# A minibinder for acylphosphatase, one side chain at a time

The target is an acylphosphatase from Neoptera: MFRRNPEKKWWSSFTTVSAMTAKAVDFEVFGKVQGVFFRKHTKEQAEKLGLRGWCKNTAQGTVLGHMQGPDDKIESMMLWLKTKGSPASKIEKCEFRNQAELTDYTFVDFNIRKD

The starting design is a helical minibinder of 94 residues: QRLRGYDVEGFMRELRRRNPKIVRQAEIFLREAGEELVELVERRDLRAILRLMREYRENMDGMTEARVNAPVELLKFFGASPEIAEAVRRYLRQ

The two are predicted to dock like this:
């Protein structure tokens, strides 16, 4: 064998790659999101979804970041950022900006920034 | 999610009476790393405890006394020796 459902296997590989576009999105998360491990959990979730980019704490008390990946994974991450976050966080709102289709990825991983 | 038969609710109730200023930070630590801390204390693995404290400190915007003392009180509650508790306090105050 070799095979699970052959239509599902080859369709999924071909259709997923050819039908999806890569996207970039900036995000900013408002609420009780600093001092509650939000950046750590954002990195972990982004890694699970195969997203690239960065996040950081701001002087305004928010978490700011940038993410790149397939459209469906970006949508999943946007939902997570709006509704879940880290266990001790309280998300009040999440803003998404500068959504764009990507020709090439410009990050190789997802990391927490200090700057 | 469960903390291995420790009476965490009783501890938090007593902590609120004795030192209310650190209760919120203790809740944050418990939600994030409580089960891991219990495992490390039971193993008496000071090096791993300090690695966890480094990660914790890196996720804080500065170390207030509540941020220092909350994990130390949790260490004591989970049975860490006074020597381990004091080593962690010293590390977090650096």
């Amino acid at each position: 064998m070799f095979r699970r459902n052959p239509e599902k296997k080859w369709w999924s590989s071909f259709t997923t790659v050819s039908a999806m576009t890569a996207k970039a999105v900036d995000f900013e998360v408002f609420g009780k999101v600093q001092g509650v491990f939000f950046r750590k959990h954002t990195k972990e979730q982004a890694e699970k979804l195969g997203l690239r980019g960065w996040c950081k704490n701001t002087a305004q008390g928010t978490v700011l970041g940038h993410m790149q990946g397939p459209d469906d994974k970006i949508e999943s991450m946007m939902l997570w950022l709006k509704t879940k976050g880290s266990p001790a966080s309280k998300i009040e709102k999440c803003e998404f900006r500068n959504q764009a289709e990507l020709t090439d990825y410009t990050f190789v991983d997802f990391n927490i920034r200090k700057d | 999610q469960r903390l291995r038969g420790y009476d965490v609710e009783g501890f938090m109730r007593e902590l609120r009476r004795r030192n209310p200023k650190i209760v919120r930070q203790a809740e944050i630590f418990l939600r994030e790393a409580g089960e891991e801390l219990v495992e490390l204390v039971e193993r008496r693995d000071l090096r791993a405890i300090l690695r966890l404290m480094r990660e914790y400190r890196e996720n804080m915007d500065g170390m207030t006394e509540a941020r220092v003392n909350a994990p130390v009180e949790l260490l004591k509650f989970f049975g860490a020796s006074p020597e381990i508790a004091e080593a962690v306090r010293r590390y977090l105050r650096q």

The site of interest on the target includes the loop residues G35, V36, F37, P87 and A88, which offer a largely nonpolar surface. Polar side chains accompany them: R39, K40 and H41 on a helix, and K32 and N57 on strands. Nothing here has been measured, and every structure and effect on binding is a computed prediction.

Each trial makes one edit to the template, meaning the best design so far. An edit is carried forward only if its variant ranks above the template.

## Along binder helices 2 and 3

Trial 1 makes the edit N59H in helix 3. According to the prediction, this variant binds the target worse than the template. The starting design has no reliable placement on the target, and exchanging a small amide for an imidazole ring does not give it one. That leaves no trustworthy contacts to explain the drop.

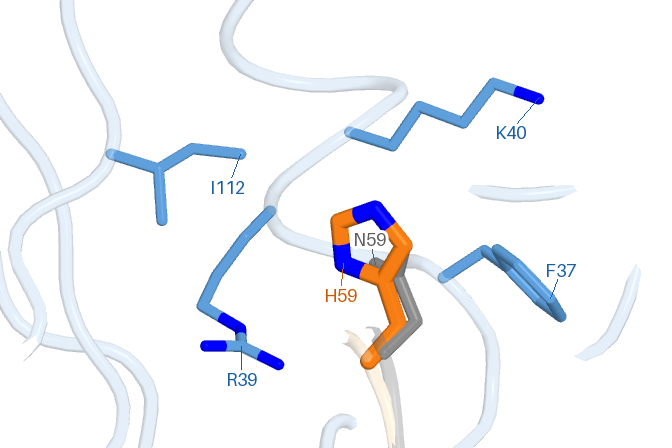
N59H with target residues F37, R39 and K40, showing the old side chain in gray, the new one in orange and the target's residues in blue. Only one of the repeated predictions is pictured each time, with dashes for its possible hydrogen bonds; a bond that most other predictions lack is treated as absent in the text.

Trial 2 moves to helix 2 with I28Y, which is expected to come out behind the template. A compact, branched hydrocarbon gives way to a larger aromatic ring with a hydroxyl tip. The binding arrangement is uncertain both before and after, so the loss cannot be traced to a particular clash.

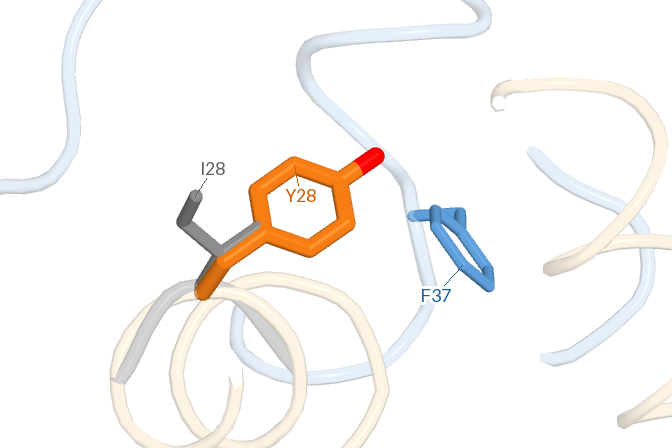
I28Y beside target F37, with the old binder laid onto the new pose.

Trial 3 is E55Y in helix 3, and the computed verdict is an impaired binder. The edit removes a negative charge and adds bulk. Giving up an acid could be costly against a site rich in lysine and arginine, but this is only an inference, since neither version docks convincingly.

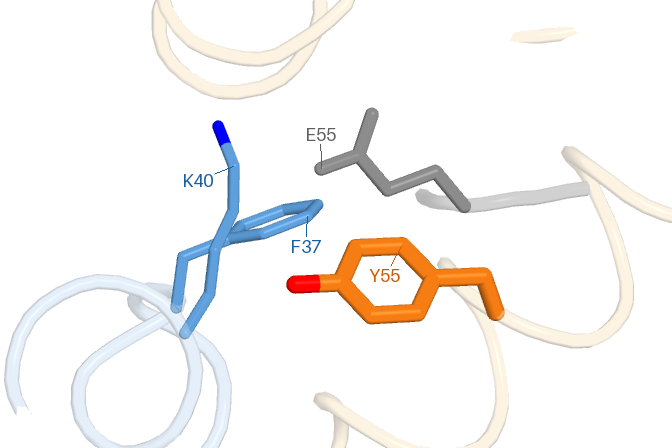
E55Y with target residues F37 and K40.

Trial 4 installs E32I in helix 2, giving what is predicted to be an inferior binder. Another acid is lost, this time to a purely nonpolar side chain. The binder's position on the target remains unresolved, so contacts offer no explanation.

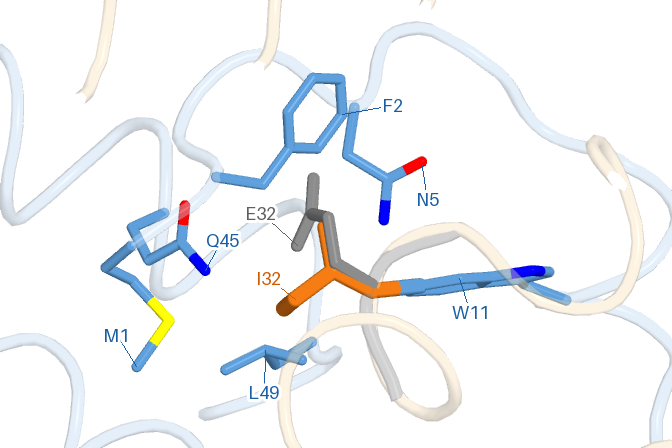
E32I with target residues including F2, W11, Q45 and L49, with the old binder laid onto the new pose.

In trial 5, the binder bearing N59I underperforms the template in the prediction. Isoleucine is close to asparagine in size, but its side chain cannot form hydrogen bonds. Like histidine, it fails to settle the binder on the target, and the starting design remains the template.

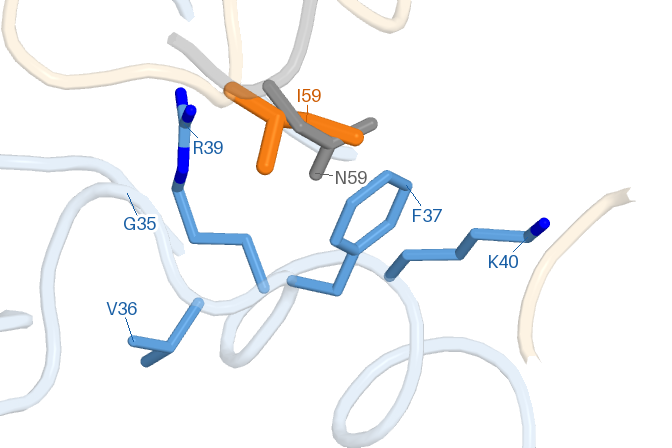
N59I with target residues G35, V36, F37, R39 and K40.

Trial 6 applies R24S in helix 2, and the edited binder is predicted to bind far more strongly. For the first time the complex has a credible arrangement, in which binder S24 only grazes target K32.

So faint a contact is unlikely to supply the gain by itself. The likelier cause is the removal of arginine, whose long, positively charged side chain would sit close to a positively charged lysine. Serine is short and neutral, and could relieve both crowding and repulsion. R24S is carried into the template.

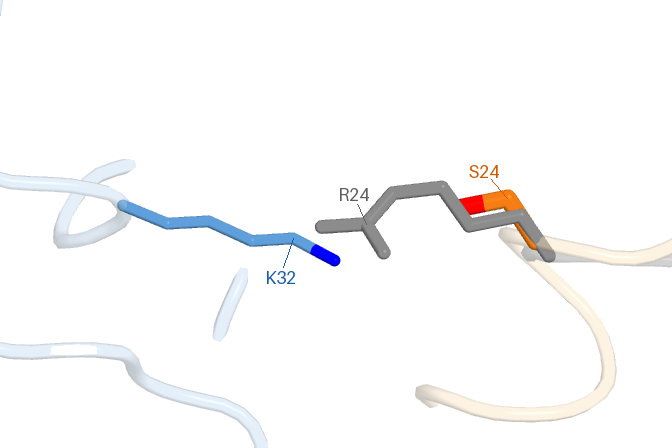
R24S beside target K32.

## Around the target's loops

Trial 7 makes the edit N59Q, and the variant is predicted to bind far worse than the new template. Binder N59 rests against target F37. Glutamine, longer by one methylene, keeps that contact, reaches target K40 and hydrogen bonds to the K40 backbone, while its own backbone hydrogen bonds to target R39.

These added contacts do not explain the loss. The longer side chain may make them at the expense of the fit elsewhere, and a better-connected residue need not mean a better design.

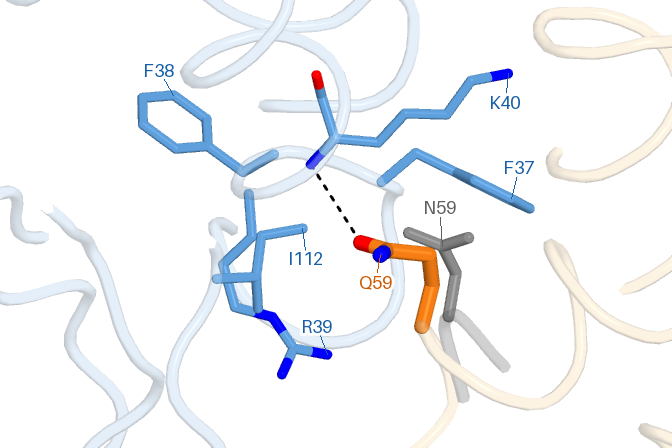
N59Q with target residues F37, F38, R39 and K40.

Trial 8 is I28E, which is expected to finish far behind the template. Binder I28 nestles against target V36, F37 and A88, all of them nonpolar. With glutamate there, the binder no longer has a dependable position on the target. Burying a carboxylate means stripping away its water, and these side chains offer no charge or hydrogen bond in return, which probably accounts for the result.

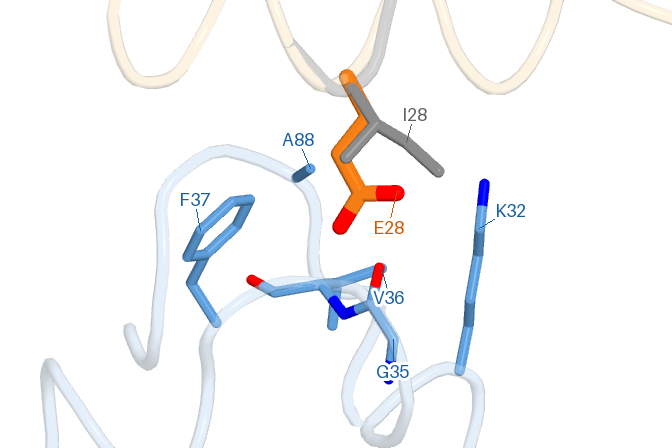
I28E with target K32, G35, V36, F37 and A88, with the variant laid onto the earlier design's pose.

Trial 9 visits helix 4 with R67L, and the predicted verdict is a severely impaired binder. Binder R67 makes only glancing contact with target G35, yet the leucine variant cannot be placed with confidence. That contact is too slight to explain so large an effect. Arginine may matter to the binder's own structure, although this trial cannot establish that.

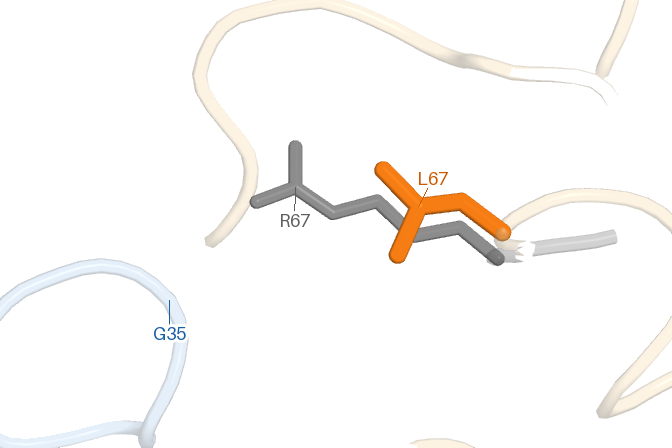
R67L beside target G35.

Trial 10 installs R31A in helix 2, and the result is modelled as a superior binder. Binder R31 lies against target P87 and A88, whereas alanine only brushes the same residues.

Less contact is therefore favored here. Proline and alanine give an arginine no opposite charge to pair with, and confining a long, flexible side chain has a cost. Alanine is also a good helix former, so either effect could contribute. R31A joins R24S in the template.

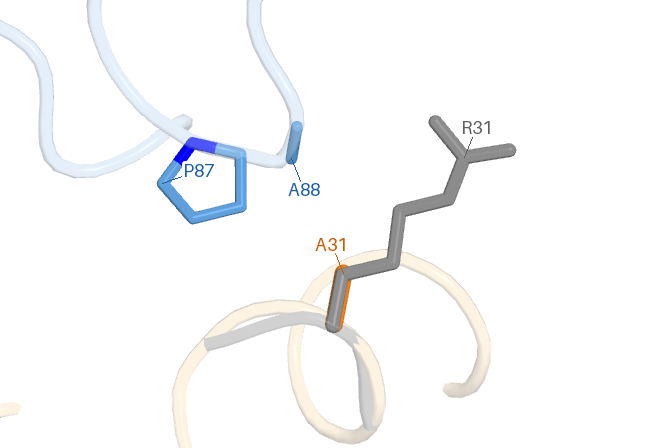
R31A with target residues P87 and A88.

In trial 11, the binder bearing I28L falls far short of the template in the prediction. Binder I28 still sits against target V36, F37 and A88 in the template, but with leucine the docking becomes uncertain. The two side chains have the same atoms and similar hydrophobicity, and differ in where they branch: isoleucine next to the backbone, leucine one carbon farther out. This suggests that the patch selects for shape as well as nonpolar character.

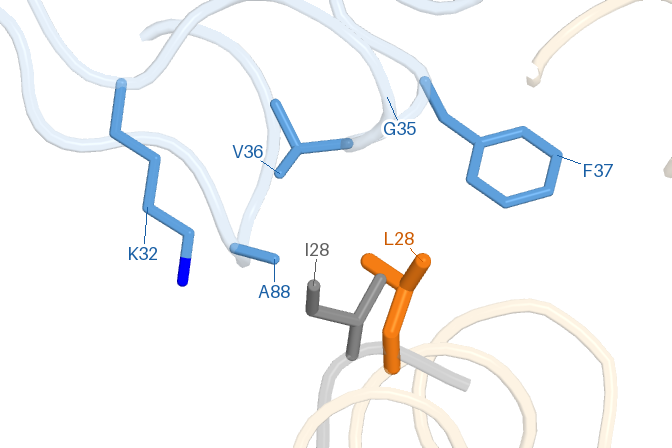
I28L with target residues K32, G35, V36, F37 and A88.

Trial 12 applies I28F, and the binder is predicted to bind much less strongly. The defined fit of isoleucine against target V36, F37 and A88 again gives way to an unresolved complex. An aromatic ring might seem a natural partner for F37, but it is broad and rigid, and may not fit the available space. Tyrosine, glutamate, leucine and phenylalanine have now each ranked below isoleucine.

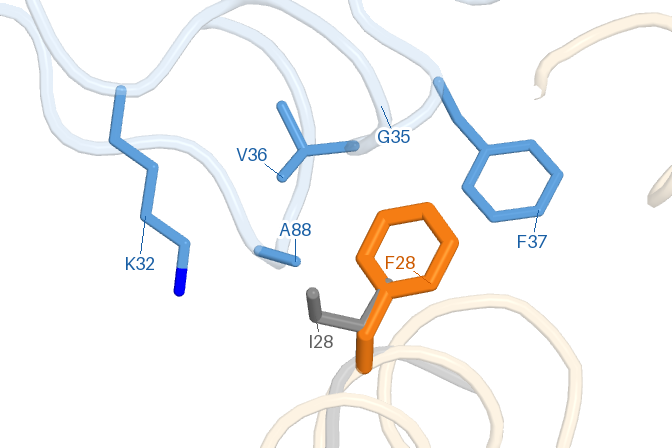
I28F with target K32, G35, V36, F37 and A88, with the variant laid onto the earlier design's pose.

## Facing target K32, K40 and H41

Trial 13 makes the edit S24E, and according to the prediction this variant binds better than the template. Where serine hardly reaches target K32, the longer glutamate forms a salt bridge with it.

The variants at binder position 24 now follow a simple order, with positive arginine lowest, neutral serine above it and negative glutamate highest. That is what charge complementarity with a lysine would lead us to expect. S24E is carried forward, so the template holds E24 and A31.

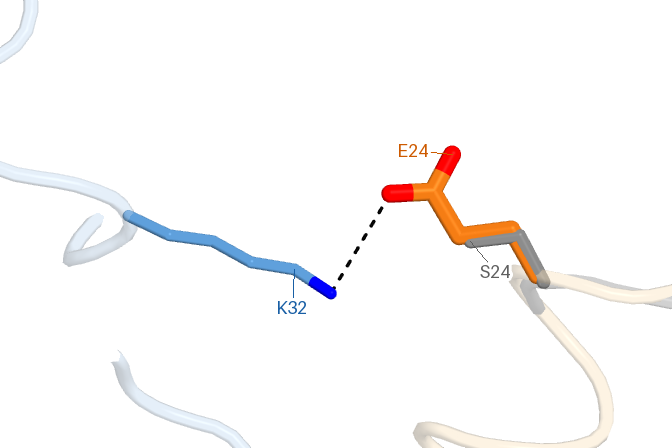
S24E beside target K32.

Trial 14 is E32Y, which is expected to land far behind the template. Binder E32, not to be confused with target K32, lies against target F37 and H41, forms a salt bridge with K40 and hydrogen bonds to H41. Tyrosine touches F37 and K40 but loses the salt bridge and the link to H41.

The effect also spreads along the helix, as binder I28 loses contact with target K32 and A88. The bulky ring probably shifts helix 2 in addition to removing its polar anchor.

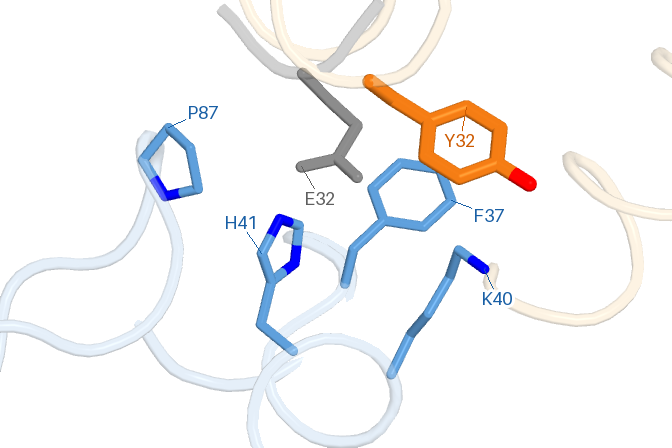
E32Y with target residues F37, K40, H41 and P87.

Trial 15 reverses the charge with E32R, and the computed verdict is a greatly impaired binder. Glutamate's bonds to target K40 and H41 have no clear replacement, because the variant finds no reliable seat. Arginine is long and polar, but it would bring a positive charge toward K40, plausibly turning attraction into repulsion.

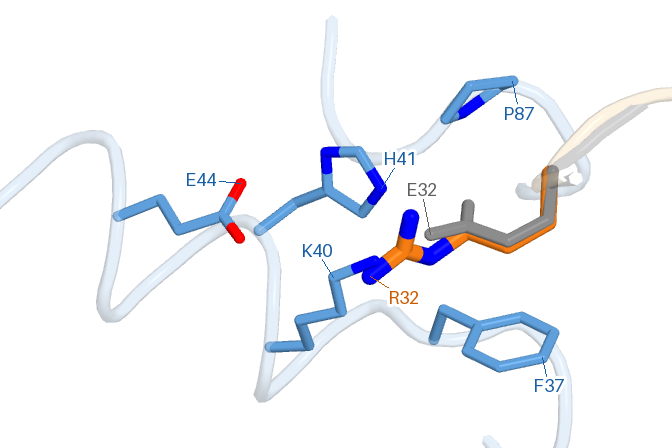
E32R with target F37, K40, H41, E44 and P87, with the variant laid onto the earlier design's pose.

Trial 16 installs E32A, giving a markedly inferior binder in the prediction. Its placement on the target is uncertain too. Alanine is informative because it is small, neutral and comfortable in a helix, so neither bulk nor repulsion is a likely cause. Simply losing glutamate's interactions with target F37, K40 and H41 appears to be enough.

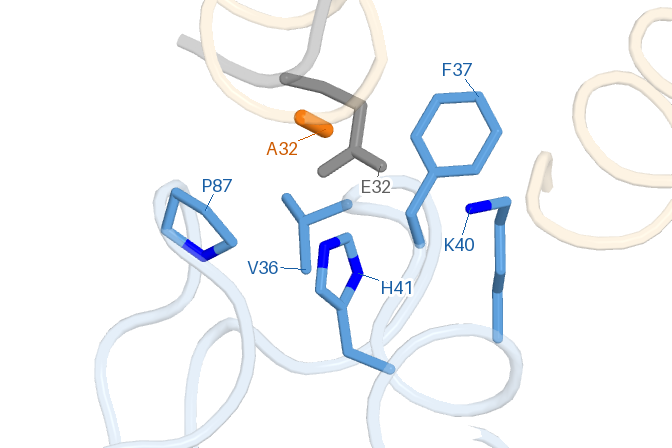
E32A with target residues V36, F37, K40, H41 and P87.

Trial 17 revisits E32I on the current template, which it is predicted to underperform by a wide margin. Isoleucine could in principle cover target F37, but it cannot pair with K40 or hydrogen bond to H41 through its side chain, and the complex loses its defined arrangement. Aromatic, basic, small and branched replacements all rank lower here, which points to the carboxylate as the feature that matters.

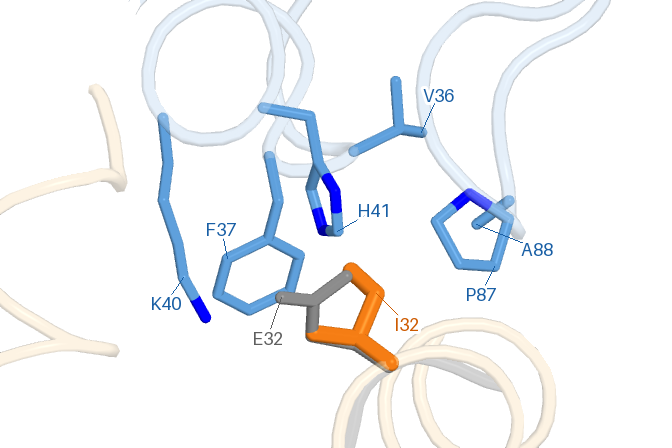
E32I with target residues including V36, F37, K40 and H41, with the variant laid onto the earlier design's pose.

## Binder helix 3 beside target R39 and K40

Trial 18 applies E58K, and the edited binder is expected to bind far less strongly. Binder E58 just skims target R39, while lysine makes no consistent contact with the target. The lost touch alone hardly explains the size of the drop. Charges act at a distance, however, and swapping negative for positive near R39 may be unfavorable even without a salt bridge to break.

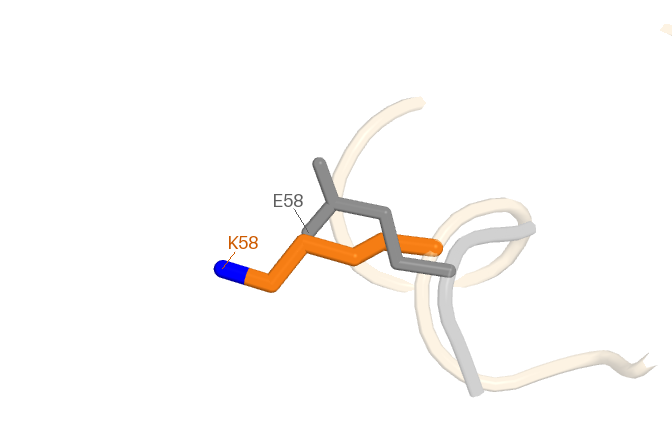
E58K, with no target residue close enough to be drawn.

Trial 19 repeats N59Q, now alongside E24 and A31, and the prediction is that it binds worse than the template. Asparagine contacts target F37, while glutamine meets both F37 and K40 and hydrogen bonds through its backbone to R39.

This time there is a visible cost: binder E55 loses both its close contact and its salt bridge with target K40. Glutamine may be intruding on a lysine that already has a better partner. In both templates where the two are compared, the shorter amide is favored.

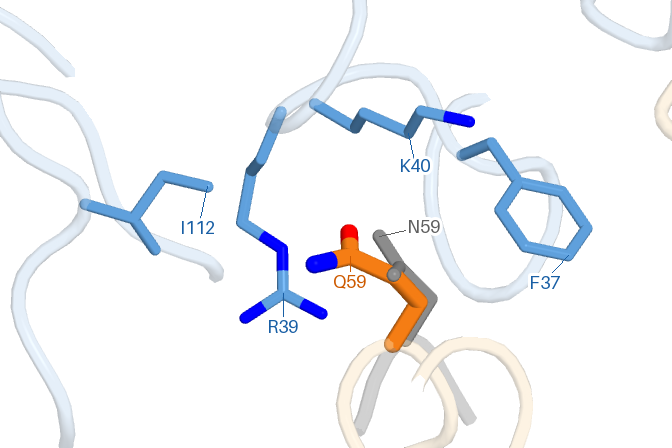
N59Q with target residues F37, R39, K40 and I112.

## The whole interface

The best design in the series carries R24E+R31A relative to the start. It ranks far above the starting design, and its interface is predicted with confidence.

Its sequence is: QRLRGYDVEGFMRELRRRNPKIVEQAEIFLAEAGEELVELVERRDLRAILRLMREYRENMDGMTEARVNAPVELLKFFGASPEIAEAVRRYLRQ

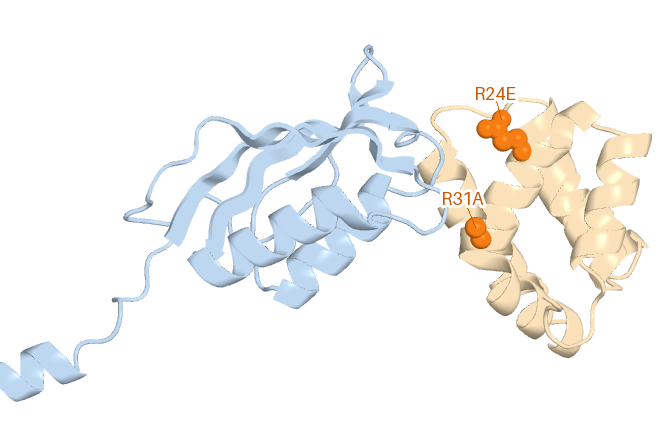
The whole final complex, with the target in pale blue, the binder in pale orange and the side chains that differ from the start as orange spheres.

## What this target wants from a binder

The predictions favor a closely fitted center around target F37. Binder I28 lies against that ring and against target K32, V36 and A88, and isoleucine is preferred to every alternative tried. From helix 3, binder Y56, N59 and M60 also meet F37, with M60 extending to target G35. Asparagine is the favored residue at 59. Y56 and M60 are never edited, so their roles rest on modelled contacts alone.

Around that center, the predictions favor acids facing the target's basic side chains. Binder E24 pairs with target K32, binder E32 with target K40 and H41, and binder E55 with target K40. In a binder loop, the unedited D61 forms a salt bridge with target R39 and a hydrogen bond with target N57. Opposite target P87 and A88, a small alanine at binder position 31 does better than arginine.

The changes to avoid, by these predictions, are a positive charge at binder positions 24, 32 or 58, loss of the acid at 32 or 55, a different shape or a charge at 28, and a larger or nonpolar side chain at 59. Binder R67 is also better kept than changed to leucine, even though its modelled contact with the target is slight.